Researcher: We start with a 65-residue minibinder against a halobacterial output domain-containing protein from Halobacterium.

Target: MSDAPPSVRISDKVSANAGCDVVELPPLYDAIDPEQLDSLVETMTDGAVSFRYTGHDITVTSDGTVTLSDQPQQPDSPEVRNSDGAQ

Starting binder: MSRMEWLVRVRNGAARVADEEGPDAARDFLLSVPPPEDADDETLRKGALIVERVIERWLARKAAQ

Computed backbone of the complex, before any changes:
């Protein structure tokens, strides 16, 4: 169970998805200001924030749920979605 | 706070601090976020390595400006 802010959760999920240590990731700051992201998610009552990080589309919903897309080019493959339960 | 959470906080915070205040501040930021009590030597080395890489990326961005 994680009480960490969205910026921390994103880094954790990206490193787990890639199978690498967080040391190997670029700073989230290069893609989005982590403090502004955390503040935005904390203040929004509905909706989601999306941005690109490490070649993925990252989506954070208002409840703090972080979702990664491995294939940001197309609407995605619906069948792949049910097999990748790393999260 | 977990070891993973600590490493992530160091990375994100150091990158911001380096950009706003310079690399010396990024090193100070590492000291301001104490590691969890169960951190082993490898985790501590990873934190220091993260700060070094943040500073390297900052220098590369400055050189590109």
């Amino acid at each position: 169970m994680s009480d960490a802010p969205p910026s921390v959760r994103i880094s954790d999920k990206v490193s787990a998805n890639a199978g690498c240590d967080v040391v190997e990731l670029p700073p989230l700051y290069d893609a989005i200001d982590p403090e502004q992201l955390d503040s935005l998610v904390e203040t929004m009552t509905d909706g989601a924030v999306s941005f690109r990080y490490t070649g993925h589309d990252i989506t954070v919903t208002s409840d703090g749920t972080v979702t990664l897309s491995d294939q940001p080019q197309q609407p995605d493959s619906p069948e792949v979605r049910n097999s990748d339960g790393a999260q | 706070m977990s070891r993973m959470e600590w490493l992530v906080r160091v990375r994100n915070g150091a990158a911001r601090v380096a950009d706003e205040e310079g690399p010396d501040a990024a090193r100070d930021f590492l000291l301001s976020v104490p590691p969890p009590e169960d951190a082993d030597d490898e985790t501590l080395r990873k934190g220091a390595l993260i700060v070094e890489r943040v500073i390297e990326r900052w220098l590369a961005r400055k050189a590109a400006q």

How does the binder sit?

Modeller: Every structure and outcome here is a computed prediction, with no binding measured. The binder uses helices 1 and 3. On helix 1, M4, L7 and V8 gather around target V22, R11 and N12 hydrogen-bond to the target's backbone, and A15, R16 and D19 meet target Y29. On helix 3, L49 and I50 cover target V23, while K46 pairs with target D21, and R57 and R61 with target D30.

Researcher: The first trial changes the binder by L7M+N12K. What happens?

Modeller: It is predicted to bind more weakly than the start, which remains the current lead. L7 touched target V22, and N12 hydrogen-bonded to the backbone of target L28. The variant has no reliable placement, so losing that bond is only a possible cause.

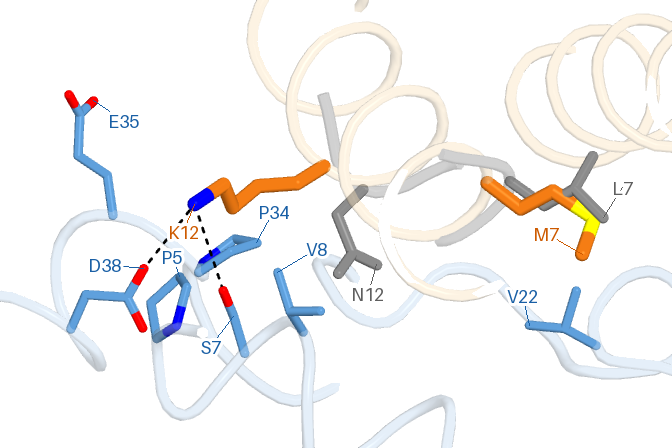
N12K and L7M near target V8, V22, P34 and E35, with old side chains gray, new ones orange and target residues blue. The close-ups each come from a single predicted structure, whose polar contacts are dashed; the text goes by what most predictions agree on, which may be fewer bonds.

Researcher: What about R11Q+L49Y?

Modeller: This is expected to be a much stronger binder, and it becomes the current lead. Q11 keeps arginine's hydrogen bonds to the backbone of target V22 and L25, though not V23, and still lies against target P27. Y49 covers target V23 as leucine did. Binder N12 also gains a backbone hydrogen bond and packing with target Y29. A compact, neutral amide may suit this stretch of backbone, but either substitution could be responsible.

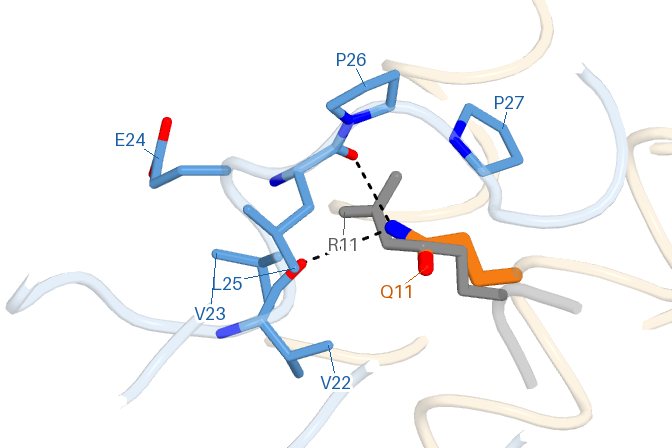
R11Q beside target V22, V23, L25 and P27.

Researcher: On that design, Q11D+Y49K?

Modeller: Predicted binding is far weaker than for the current lead, and no dependable pose emerges. Aspartate is shorter than glutamine and cannot donate hydrogen bonds to backbone carbonyls, while lysine replaces the ring on target V23 with a charged chain. Both are plausible costs.

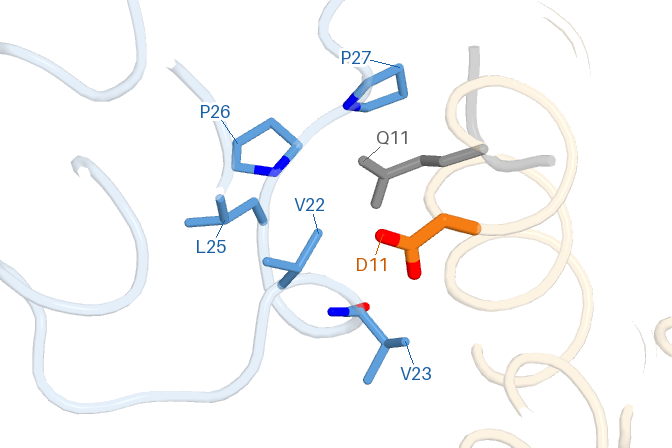
Q11D with target V22, L25 and P27.

Researcher: Going from the current lead again, N12I+R57I?

Modeller: That pair is predicted to bind much more weakly. I12 still touches target P34, but has no polar group to keep the bonds to the backbone of target L28 and Y29. I57 rests on target P27 and gives up the salt bridge to target D30. Greasy contact seems a poor exchange for these polar links.

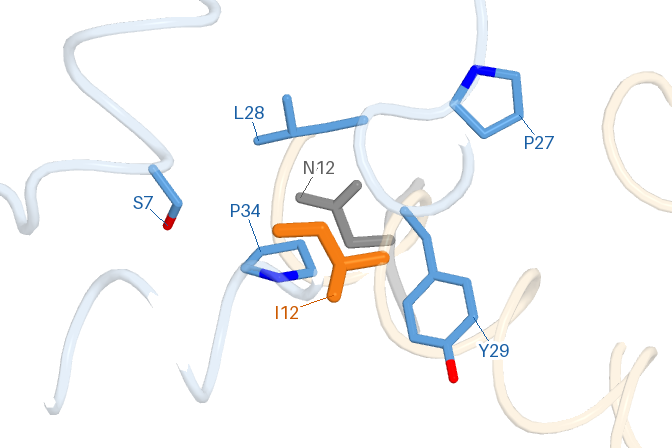
N12I among target L28, Y29 and P34.

Researcher: And N12I+Y49R?

Modeller: Again, a much weaker binder is expected. I12 lies against target L28 and P34 without the backbone bonds, and binder D19 loses its hold on target Y29. R49 still contacts target V23. The recurrence of N12I casts suspicion on it, although it never appears alone.

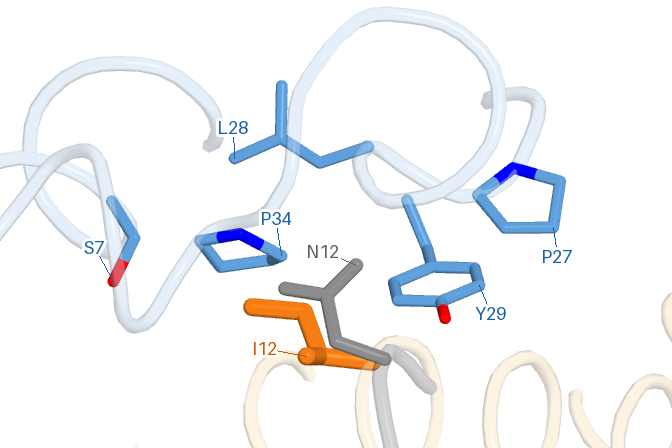
N12I near target P27, L28, Y29 and P34.

Researcher: How does M4Q+D19N fare?

Modeller: It is predicted to bind far more weakly. M4 nestled against target D12 and V22, whereas Q4 hydrogen-bonds to target D12 and S15. N19 preserves aspartate's contacts with target Y29, but binder N12 loses its own. The new polar bonds may not make up for leaving the hydrophobic valine.

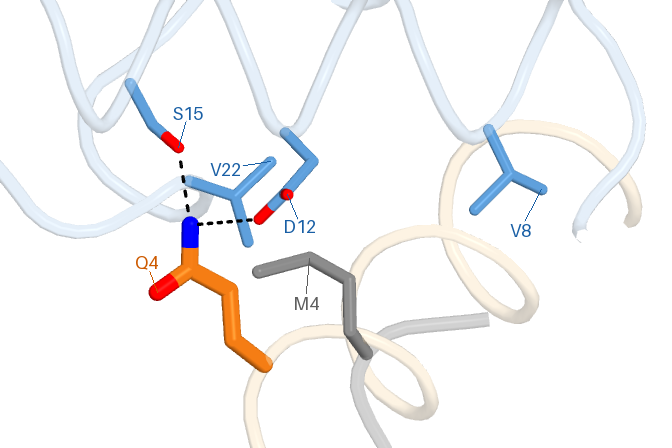
M4Q with target D12, S15 and V22.

Researcher: What does Q11S+K46L do?

Modeller: The prediction is for much weaker binding, with no settled arrangement of the complex. Serine is probably too short to bridge the backbone of target V22 and L25, and leucine cannot keep K46's salt bridge to target D21.

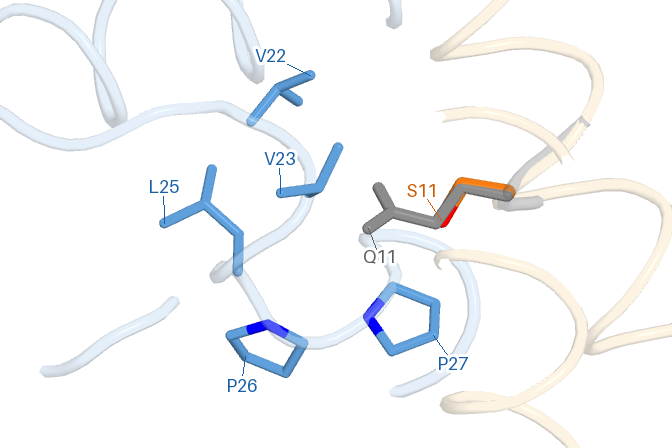
Q11S, with the variant laid onto the earlier design's pose, beside target V22, L25 and P27.

Researcher: N12M+R57N?

Modeller: Expect a much weaker binder. Its position on the target is uncertain, so I can only reason from chemistry: methionine lacks the amide that bonded to target L28 and Y29, and asparagine lacks the charge that paired with target D30.

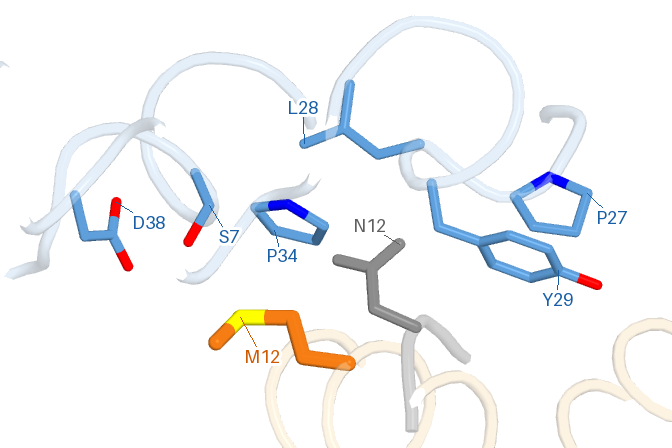
N12M near target L28, Y29 and P34.

Researcher: Take M4D+R53V.

Modeller: This variant is predicted to bind much more weakly. D4 replaces methionine's packing with a negative charge close to target D12 and D21. V53 loses the salt bridge that R53 makes to target E24 in the current lead. Binder Q11 and N12 also shed backbone bonds, so repulsion may be shifting helix 1.

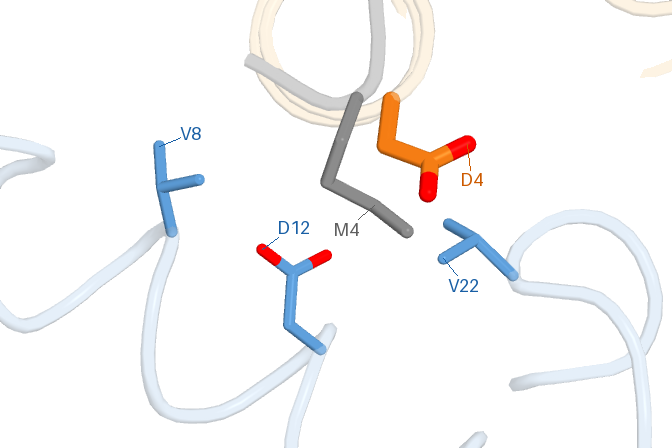
M4D with target V8, D12 and V22.

Researcher: And R16L+Y49F?

Modeller: Weaker binding is predicted. L16 still touches target Y29, and F49 still covers target V23, so the contacts don't explain the drop. Removing a positive charge beside an acidic target might matter, as might the missing hydroxyl.

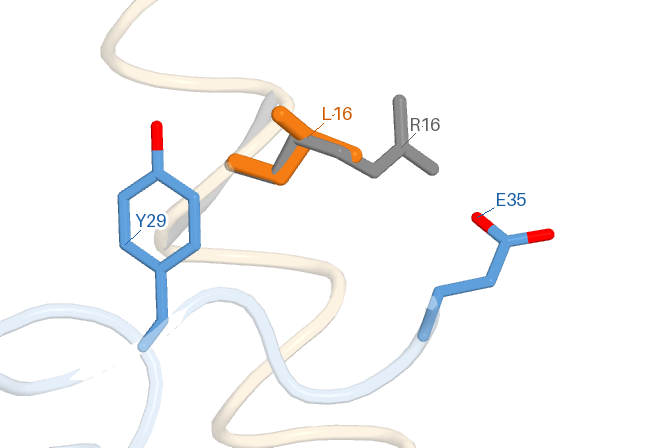
R16L beside target Y29 and E35.

Researcher: What comes of L7M+D19P?

Modeller: It is expected to be a weaker binder. M7 keeps leucine's contact with target V22, but P19 loses the hydrogen bond and packing with target Y29. Proline also tends to disrupt helices, making it the likelier culprit, though both L7M variants fall short.

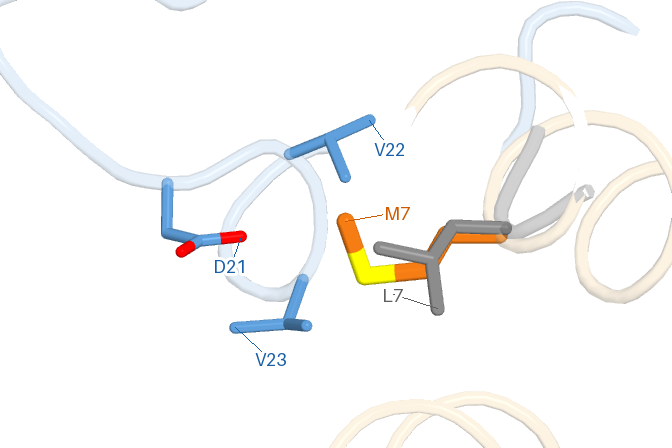
L7M next to target D21, V22 and V23.

Researcher: How about N12W+R61H?

Modeller: Binding is predicted to be far weaker. W12 spreads across target Y29, P34 and E35 but forms none of asparagine's backbone bonds, and H61 drops the salt bridge to target D30. Extra bulk at position 12 appears not to replace well-placed hydrogen bonds.

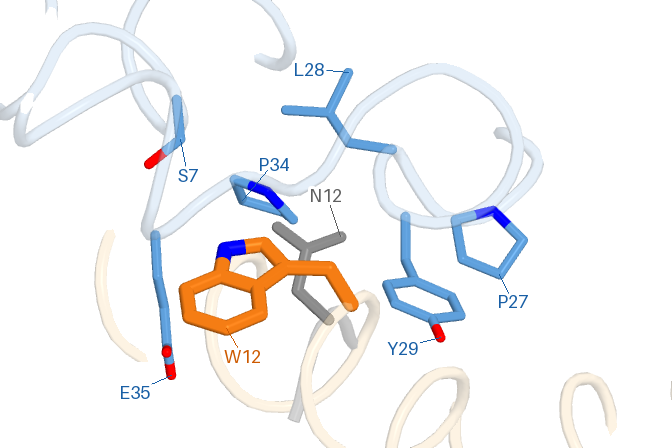
N12W against target Y29, P34 and E35.

Researcher: Q11N+A15V?

Modeller: These give a design expected to bind much more weakly. N11 has glutamine's amide on a chain one carbon shorter, and it touches target P27 without bonding to target V22 or L25. V15 keeps alanine's contacts with target P27 and Y29, yet binder N12 and D19 lose their hydrogen bonds to that tyrosine. Short reach at 11 and crowding at 15 could both contribute.

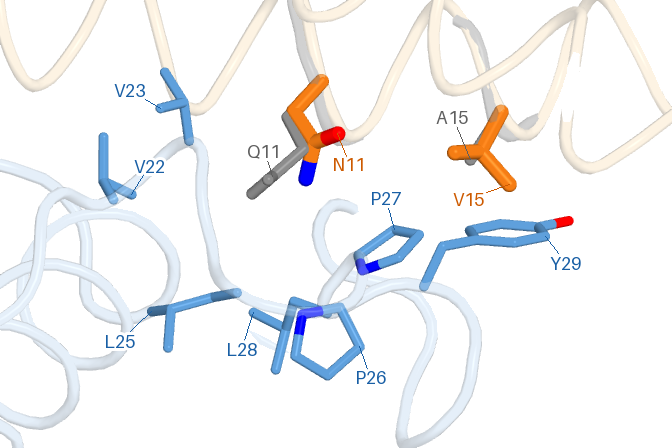
Q11N and A15V with target V22, L25, P27 and Y29.

Researcher: What is the effect of Q11Y+D19V?

Modeller: A much weaker binder is predicted, and it finds no convincing fit. Tyrosine may be too bulky and rigid to reproduce glutamine's backbone bonds, and valine cannot hydrogen-bond to target Y29 as D19 did.

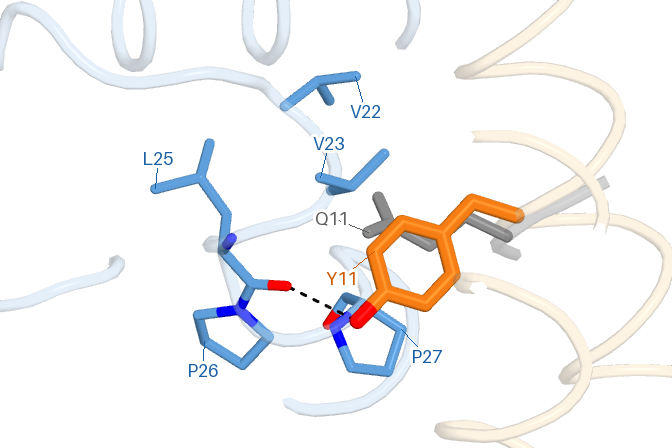
Q11Y near target V22, L25 and P27.

Researcher: And D19E+R53H?

Modeller: The pair is predicted to bind more weakly. E19 keeps the charge but only grazes target Y29, losing the hydrogen bond. H53 brushes target V23 where arginine paired with target E24. Either lost link could account for it.

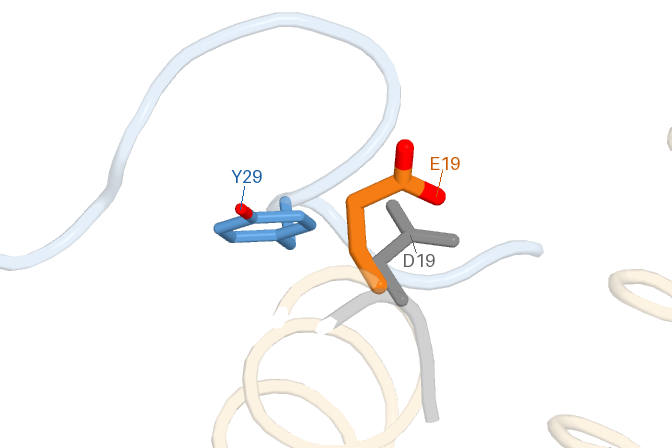
D19E beside target Y29.

Researcher: What about D28R+R61K?

Modeller: This one is predicted to bind more tightly, and it takes over as the current lead. The contacts don't show why. Binder position 28, on helix 2, has no lasting target contact before or after, and K61 only skims target D30, where R61 made a salt bridge. Swapping an acid for a base may improve long-range attraction to the acidic target, but neither substitution is isolated.

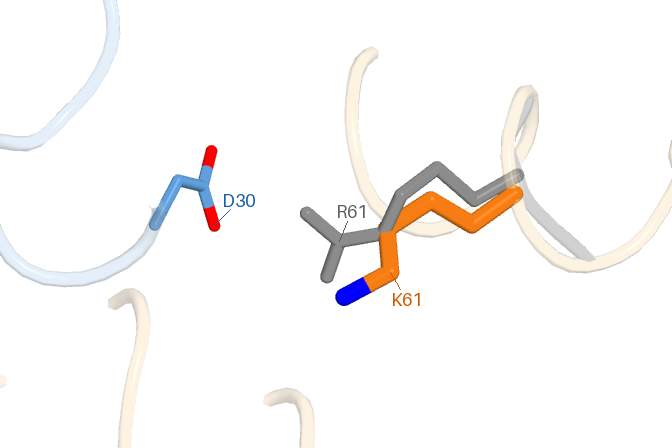
R61K beside target D30.

Researcher: From the new current lead, A15N+R57Q?

Modeller: It is expected to be a far weaker binder. N15 keeps contact with target Y29 but leaves target P27. Q57 scarcely reaches that proline and loses the salt bridge to target D30. Binder Q11 and N12 lose backbone bonds too, which suggests that helix 1 sits differently.

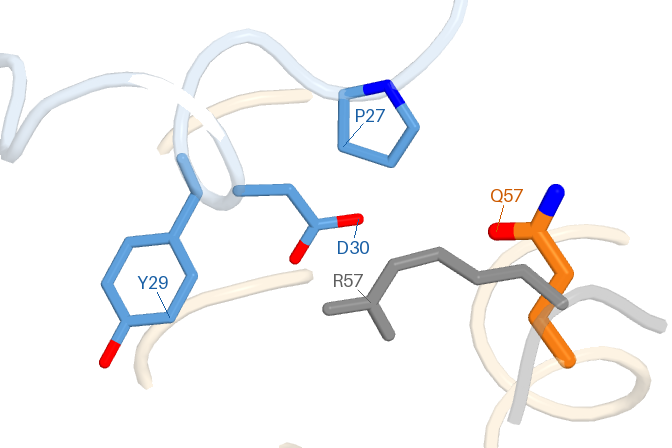
R57Q with target P27, Y29 and D30.

Researcher: How does Q11L+A15T do?

Modeller: The model predicts much weaker binding. L11 stays on target P27, but cannot bond to the backbone of target V22 and L25. T15 retains alanine's contacts, while binder N12 stops packing against target Y29. Added contacts elsewhere, including a bond from binder R53 to the backbone of target V23, apparently don't compensate.

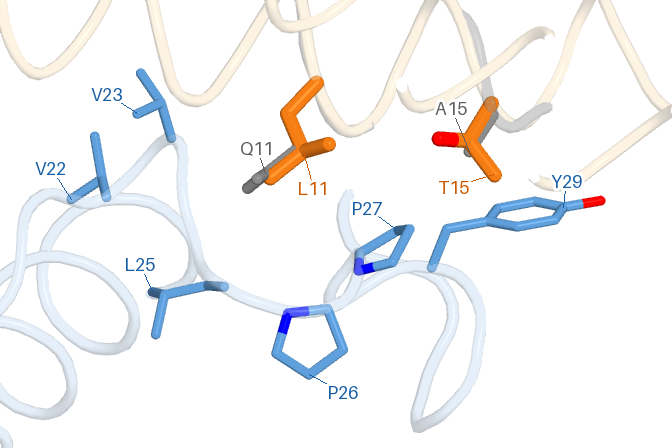
Q11L and A15T among target V22, L25, P27 and Y29.

Researcher: And M4A+R53S?

Modeller: That design is predicted to bind much more weakly. M4 lay against target M1, D12 and V22, while A4 hardly reaches target D12. R53 had only slight contact with target V23 and E24 in the current lead, and S53 has no steady partner. Binder Y49 also leaves target V23, and binder R16 loses a salt bridge to target D33. Lost packing at position 4 is a reasonable suspect, though position 53 loses a charge as well.

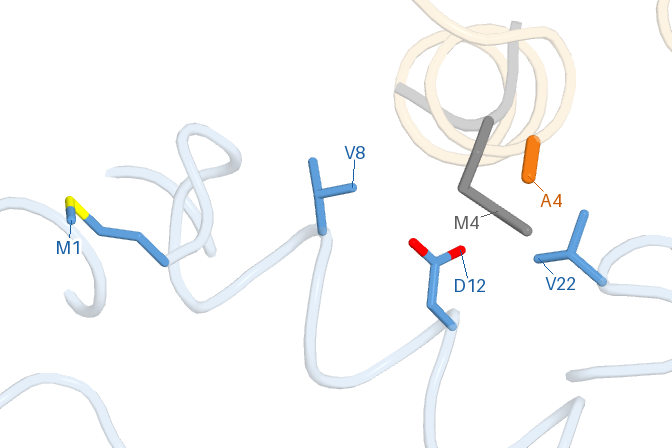
M4A with target M1, V8, D12 and V22.

Researcher: Which design comes out best overall?

Modeller: The one carrying R11Q+L49Y+D28R+R61K. It is predicted to bind much more tightly than the start, and its interface is modelled with confidence.

Final binder: MSRMEWLVRVQNGAARVADEEGPDAARRFLLSVPPPEDADDETLRKGAYIVERVIERWLAKKAAQ

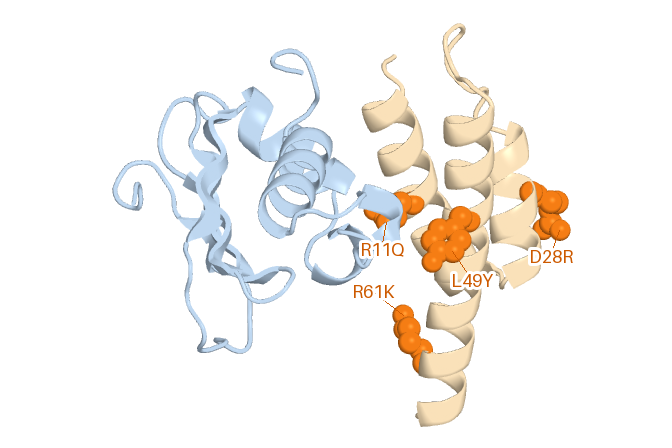
The whole final complex, with the target pale blue, the binder pale orange and side chains that differ from the start as orange spheres.

Researcher: So what does this target want from a binder?

Modeller: Substitutions came in pairs, so preferences at single positions are inferences. Above all, the predictions favor amides on helix 1 that hydrogen-bond to the target's backbone: Q11 for target V22 and L25, and N12 for target L28 and Y29. They also favor a small alanine at binder position 15, against target P27 and Y29.

Around that core, the favored design has hydrophobic M4 and L7 on target V22, and Y49 and I50 on target V23. Positive R16, K46 and R57 meet target D33, D21 and D30, respectively. Binder D19 is less clear: variants replacing it all do worse, yet in the final design it loses its bond to target Y29 and sits near the like charge of target D30.

The predictions argue against shortening position 11, putting hydrophobic side chains at 11 or 12, enlarging 15, making 4 small, polar or acidic, and removing the positive charge at 53 or 57.